The target is an antibiotic biosynthesis monooxygenase family protein from Allomuricauda.

Target sequence: MHVVIYEFEVKTGVDNKFKEAWEKLTKAYLDHAGSYGSRLHKCHNRNYIAYAQWPSKESHAIARRKLTNKSRSLLDELRSTCSNVKILCQLEVLKDYLVHS

Starting binder: SYEEELEGLSPEEKKRFDATMKLLGALSIVPMDDGLTEKDLDKIADLADAAGLSPKALDEAFAKVKKVVESGEGILAQHMIIAREVAKESAQ

This is the structural model for those sequences.
Amino acid sequence: MHVVIYEFEVKTGVDNKFKEAWEKLTKAYLDHAGSYGSRLHKCHNRNYIAYAQWPSKESHAIARRKLTNKSRSLLDELRSTCSNVKILCQLEVLKDYLVHS
Amino acid sequence: SYEEELEGLSPEEKKRFDATMKLLGALSIVPMDDGLTEKDLDKIADLADAAGLSPKALDEAFAKVKKVVESGEGILAQHMIIAREVAKESAQ
């Protein structure tokens, strides 16, 4: 299982637009690109961090091509709300001790 | 050779062959221990569009690229064979 950690620096005053675009884009990846889902977090007095799960690094690498044209525009909308979008790290799950409820 | 693989391709098929060769190169880095960037992800999507690959064709091409990388033998020659097949199929 492959994990991608994203950081989003969101422009002043557009947090709701960012969260809406992120949510729509995340659903499109679930529907069309085989995503295992994502979780969005807000850091204390900081930017947003997303934890995203994928079947493999290969499935993540080609995911944008699997989006519809309409859903690809959501990536542009998301970027328009951000001053920066960055992959912080890419991880392989070794051990899973999380409580799933 | 590159020119031998182009033989018998239409101008449109030659364009797709060239785009596919670039795509296969970009896909080849994914199995390696290098991290992908936002730019790399956009590049892969753009190159797949330029090559005319459907999502299914992209999955099939990537599976072949992964096997080529794992073998480590005749990488360029195998990429050219794949790109010729894709160029002819993507013309539909």

None of these binders has been made or assayed; all structures and effects on binding are predictions.

## Trial 1: Leu36 and Leu41

The binder takes tyrosine in place of Leu36, a loop residue against the target's Ala61, and methionine in place of Leu41, which meets its His60, Ala61 and Arg64 from helix 3. Predicted affinity falls sharply. Both replacements keep those partners, but the binder's Val30 loses much of its hold, so the longer side chains may displace helix 2.

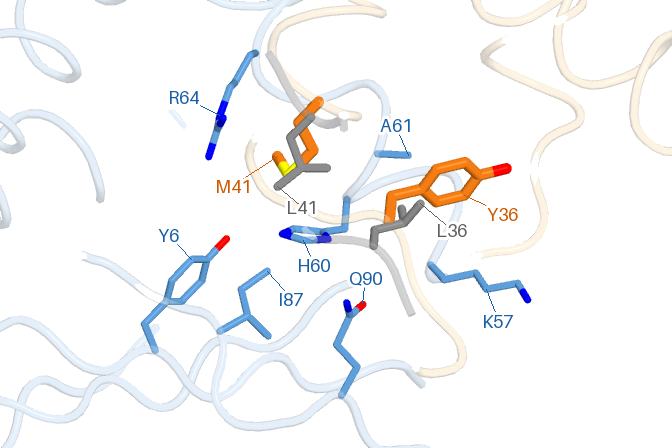
Tyrosine and methionine in place of Leu36 and Leu41 near the target's Ala61 and Arg64, with old side chains gray, new ones orange and target residues blue. In every panel, a dashed line is a polar contact in that particular model; a bond that most other predictions lack is treated as absent in the text.

## Trial 2: Val30 and Thr37

Leucine goes in place of Val30, which lies against the target's Lys57, Glu58 and Ala61, and alanine in place of Thr37, which grazes its Ile87. The variant is predicted to bind worse. Leu30 only brushes Ala61, and the binder's Leu36 loses its contacts, suggesting that compact valine seats this stretch better.

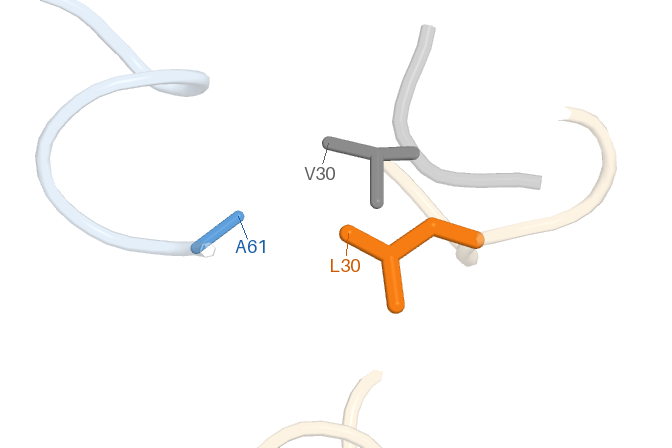
Leucine in place of Val30, superposed beside the target's Ala61.

## Trial 3: Leu36 and Ala45

This trial puts phenylalanine in place of Leu36, whose backbone hydrogen-bonds to the target's Gln90, and glutamate in place of Ala45, which sits against its Arg64 and Arg65. The pair is predicted to diminish binding greatly. No reliable complex emerges, and either larger side chain could be crowding the interface.

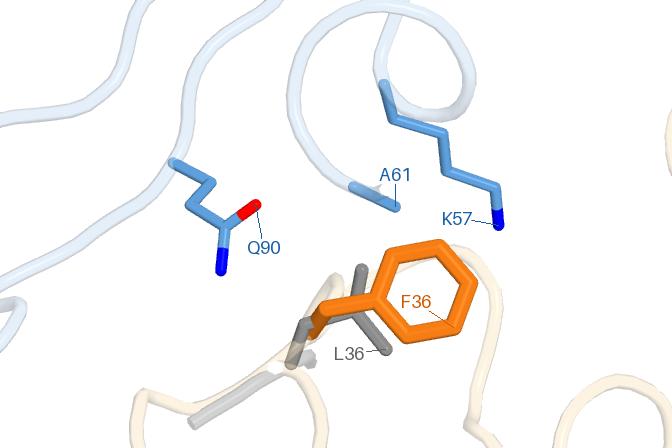
Phenylalanine in place of Leu36, with the target's Lys57, Ala61 and Gln90.

## Trial 4: Met32 and Leu41

Next come glutamate in place of Met32, which skims the target's Lys57, and tryptophan in place of Leu41, over its His60 and Ala61. This is a far poorer predicted binder, with no dependable placement. The indole may be too bulky for leucine's niche.

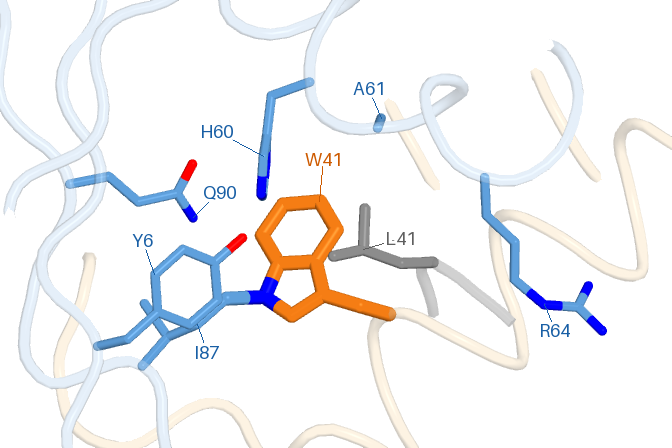
Tryptophan in place of Leu41, near the target's His60, Ala61 and Arg64.

## Trial 5: Val30 and Leu58

Asparagine goes in place of Val30, beside the target's Ala61, and phenylalanine in place of Leu58, which reaches from helix 4 to its Ile62 and Arg65. The design badly underperforms in silico. Its docking is uncertain, but either a polar amide or a rigid ring could upset these aliphatic contacts.

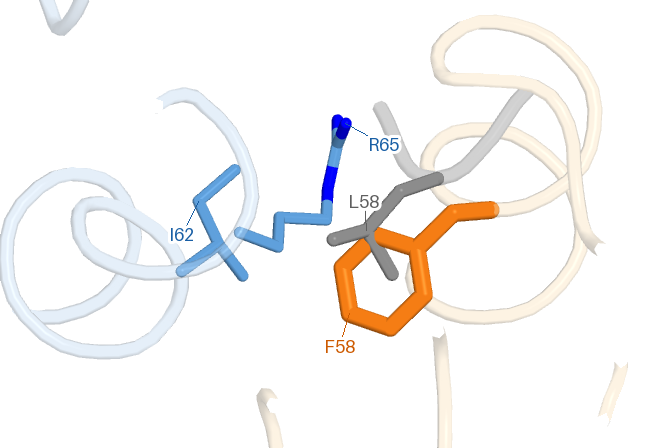
Phenylalanine in place of Leu58, with the target's Ile62 and Arg65.

## Trial 6: Leu36 and Asp59

The substitutions are threonine in place of Leu36, on the target's Ala61, and histidine in place of Asp59, which forms a salt bridge with its Lys66. Predicted affinity falls steeply. The binder finds no convincing position, perhaps because it surrenders both nonpolar surface and a complementary charge.

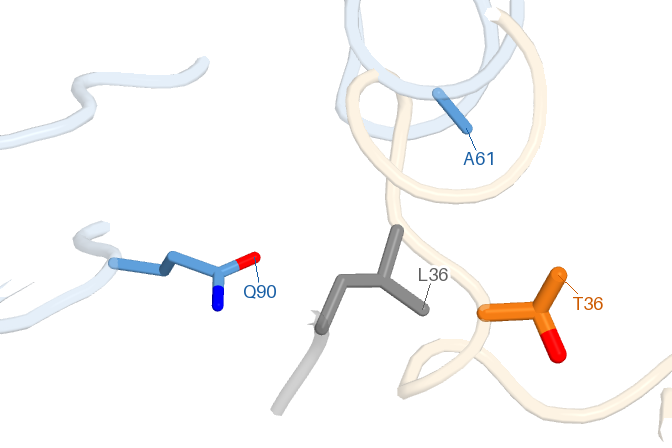
Threonine in place of Leu36, overlaid on the earlier pose by the target's Ala61 and Gln90.

## Trial 7: Ser28, Pro31 and Phe62

The binder receives alanine in place of Ser28, which has no steady partner; leucine in place of Pro31, whose backbone bonds to the target's Lys57; and leucine in place of Phe62, which covers the target's Glu58 and Ile62. Predicted binding is essentially unchanged, and the starting design remains the running best. Leu62 keeps both partners and Leu31 meets Glu58, but the bond from position 31 and Val30's packing disappear, so gains and losses may cancel.

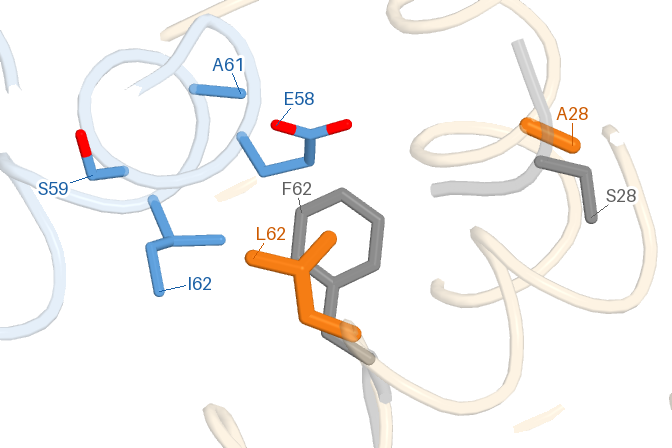
Alanine and leucine in place of Ser28 and Phe62, with the target's Glu58 and Ile62.

## Trial 8: Val30, Ile44 and Asp49

Here asparagine stands in place of Val30, by the target's Ala61; threonine in place of Ile44, on its Ile62; and glutamate in place of Asp49, which pairs with its Arg65 and Arg72. The result is predicted to bind much worse. With no trustworthy complex to inspect, I can only suspect the cost of making hydrophobic contacts polar.

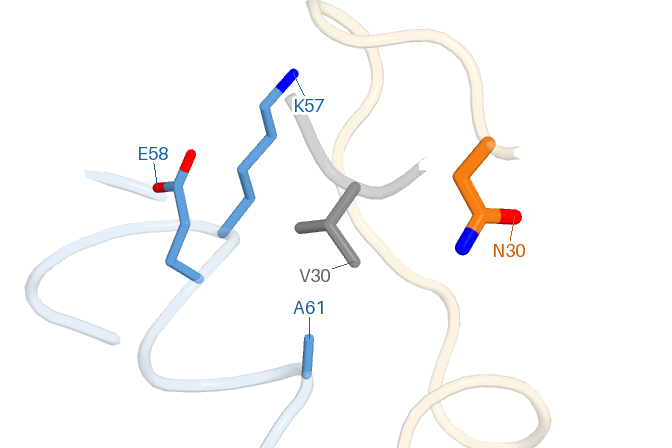
Asparagine in place of Val30, overlaid on the earlier pose by the target's Lys57, Glu58 and Ala61.

## Trial 9: Pro31 and Ala48

Leucine goes in place of Pro31, next to the target's Lys57, and in place of Ala48, against its Arg65. Predicted affinity falls. Leu31 again trades the backbone bond for contact with the target's Glu58. Leu48 reaches the target's Ile62, but the binder's Ile44 loses that residue and Ala45 leaves Arg64, as though the added bulk lifts helix 3.

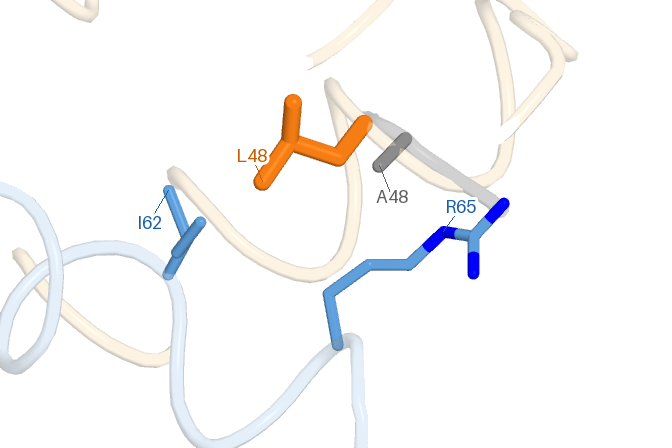
Leucine in place of Ala48, with the target's Ile62 and Arg65.

## Trial 10: Pro31 and Asp49

This trial has valine in place of Pro31, backbone-bonded to the target's Lys57, and serine in place of Asp49, salt-bridged to its Arg65 and Arg72. Together they are predicted to boost binding, and both enter the running best. Val31 preserves the backbone bond, and the binder's Asp34 now pairs with Lys57. Ser49 hardly reaches Arg65, so the old salt bridges seem dispensable, perhaps because solvent exposure makes them worth little.

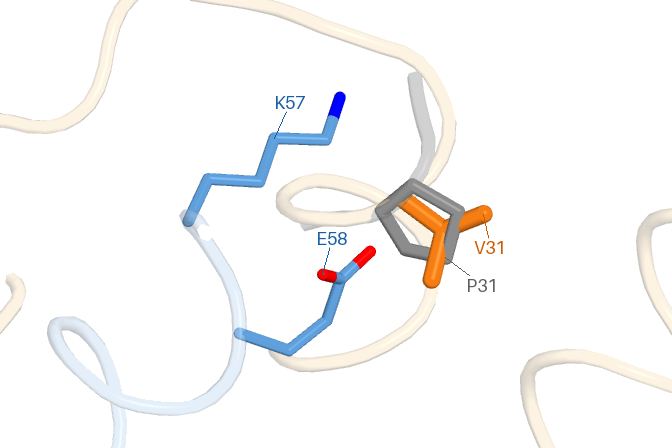
Valine in place of Pro31, with the target's Lys57 and Glu58.

## Trial 11: Ser54 and Phe62

Threonine goes in place of Ser54, a loop residue grazing the target's Arg65, and leucine in place of Phe62, on its Glu58 and Ile62. The variant outperforms the running best in silico and replaces it. Leu62 retains only Glu58, while the binder's Val31 gains that residue and Asp33 gains a backbone bond to the target's Lys57. Losing the ring may let helix 2 settle, though Leu62 accompanied no gain in trial 7 and Thr54 could contribute.

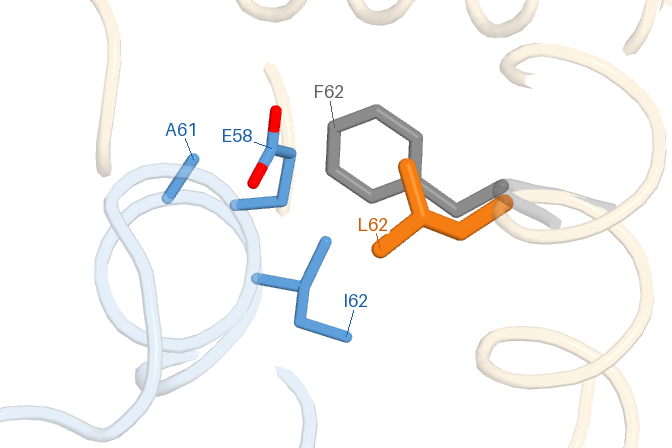
Leucine in place of Phe62, with the target's Glu58, Ala61 and Ile62.

## Trial 12: Ala26, Ile29 and Leu36

The binder takes methionine in place of Ala26 and arginine in place of Ile29, neither in steady contact, plus isoleucine in place of Leu36, at the target's Ala61 and Gln90. Predicted affinity rises, and all three carry forward. Ile36 keeps leucine's partners, the other two still make no lasting contact, and Asp33 loses its backbone bond, so the contacts do not explain the gain.

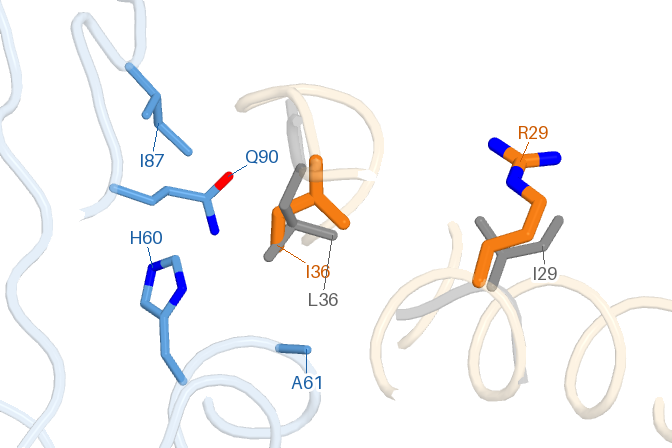
Isoleucine and arginine in place of Leu36 and Ile29, with the target's Ala61 and Gln90.

## Trial 13: Val30, Leu41 and Ser49

Isoleucine goes in place of Val30, on the target's Lys57, Glu58 and Ala61; phenylalanine in place of Leu41, on its His60, Ala61 and Arg64; and alanine in place of Ser49, near its Arg65. The combination is predicted to diminish binding severely. Phe41 adds the target's Ala63 and Ala49 rests on Arg65, but Ile30 packs only against Ala61, with a backbone bond to Lys57. Extra bulk at 30 or 41 may spoil a close fit.

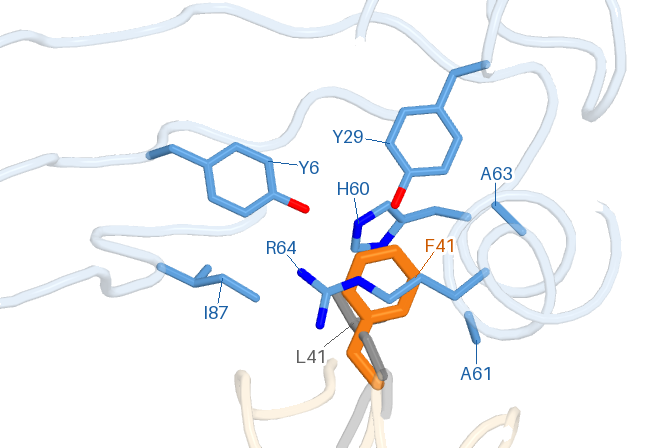
Phenylalanine in place of Leu41, with the target's His60, Ala61, Ala63 and Arg64.

## Trial 14: Leu41 and Asp42

Tryptophan appears in place of Leu41, over the target's Ala61, with glutamate in place of Asp42, which bridges its Arg64 and Arg79. Predicted affinity falls a long way, and the binding mode is unresolved. Glutamate keeps the charge, so the indole is the likelier cause, echoing trial 4.

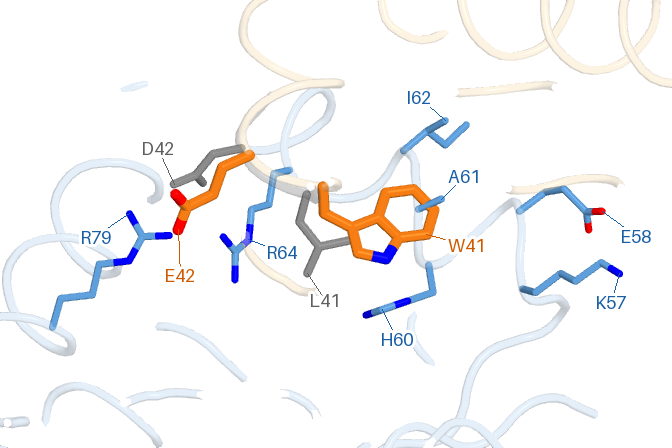
Tryptophan and glutamate in place of Leu41 and Asp42, overlaid on the earlier pose by the target's His60, Arg64 and Arg79.

## Trial 15: Ala45 and Leu58

Leucine goes in place of Ala45, against the target's Arg64 and Arg65, and lysine in place of Leu58, against its Ile62 and Arg65. This is a much poorer predicted binder. No credible arrangement emerges; leucine may crowd the arginines, and lysine would bring positive charge to an already basic surface.

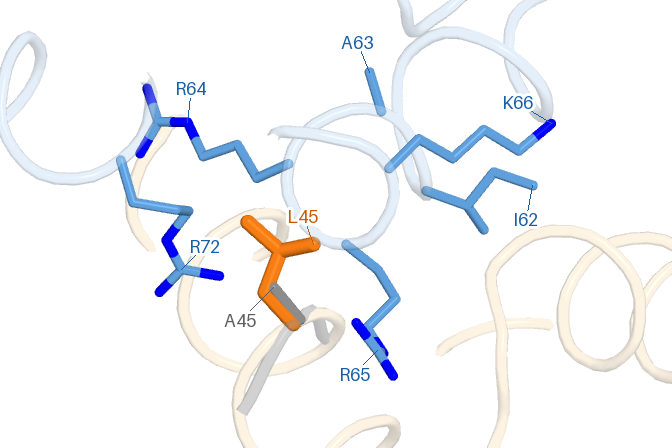
Leucine in place of Ala45, overlaid on the earlier pose by the target's Arg64 and Arg65.

## Trial 16: Asp33 and Asp59

The binder gets glutamine in place of Asp33 and arginine in place of Asp59, residues salt-bridged to the target's Lys57 and Lys66, respectively. It is predicted to bind far worse and cannot be placed reliably. Neutralizing one acid and reversing the other probably undermines the charge match.

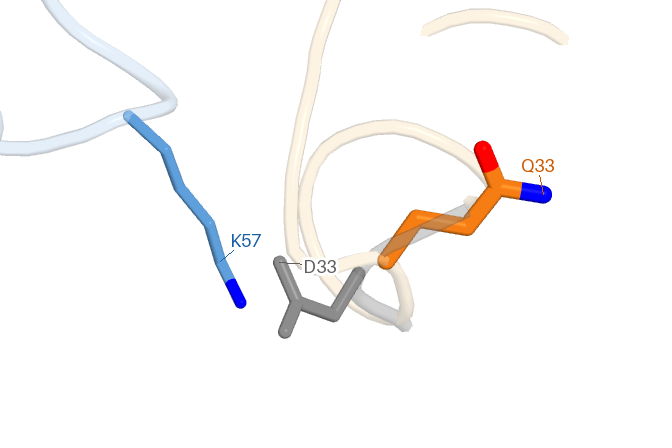
Glutamine in place of Asp33, overlaid on the earlier pose by the target's Lys57.

## Trial 17: Gly35 and Ala45

Threonine goes in place of Gly35, which brushes the target's Gln90, and glutamate in place of Ala45, on its Arg64 and Arg65. The variant underperforms in silico. Glu45 forms salt bridges with the target's Arg65 and Arg72, yet the binder's Ile44 loses the target's Ile62. The new ion pairs may not repay looser packing, or threonine may strain the loop.

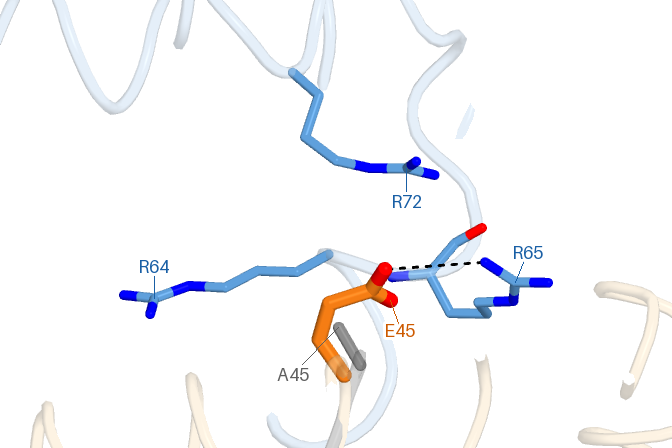
Glutamate in place of Ala45, with the target's Arg64, Arg65 and Arg72.

## What the predictions favor

The overall best comes from trial 12, a far better predicted binder than the start, with a confidently modelled interface.

Final binder: SYEEELEGLSPEEKKRFDATMKLLGMLSRVVMDDGITEKDLDKIADLASAAGLTPKALDEALAKVKKVVESGEGILAQHMIIAREVAKESAQ

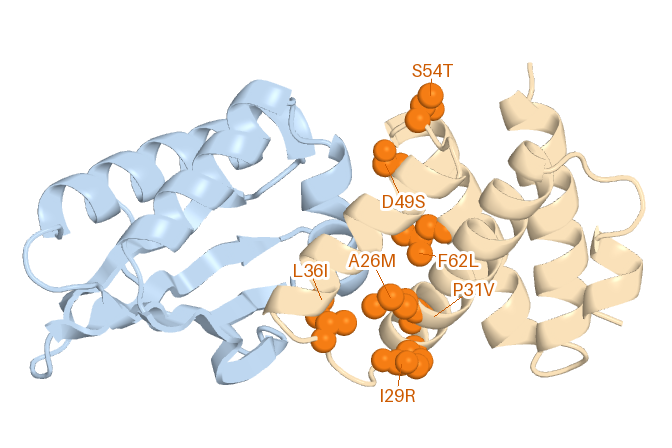
The final complex, with the target pale blue, the binder pale orange and side chains that differ from the start as orange spheres.

The predictions favor modest aliphatic side chains along the target helix from Lys57 to Lys66. The binder's Val30, Ile36, Leu41 and Ile44 surround the target's Ala61, while Ile44 and Leu58 cover its Ile62. Small Ala45 and Ala48 lie against its Arg65, and Val31 and Leu62 meet its Glu58. Backbone hydrogen bonds from the binder's positions 31, 36 and 53 reach the target's Lys57, Gln90 and Arg65.

Around this core, the basic surface calls for acids: the binder's Asp33 for the target's Lys57, Glu38 and Asp42 for its Arg64 and Arg79, Asp46 for its Arg72, and Asp59 for its Lys66. Position 49 can do without one.

Because substitutions always came in groups, individual blame is an inference. Still, the predictions argue against aromatics at binder positions 36, 41 and 58, enlargement at 30, 45 and 48, polar residues in the hydrophobic core, and loss of the acids facing the target's lysines.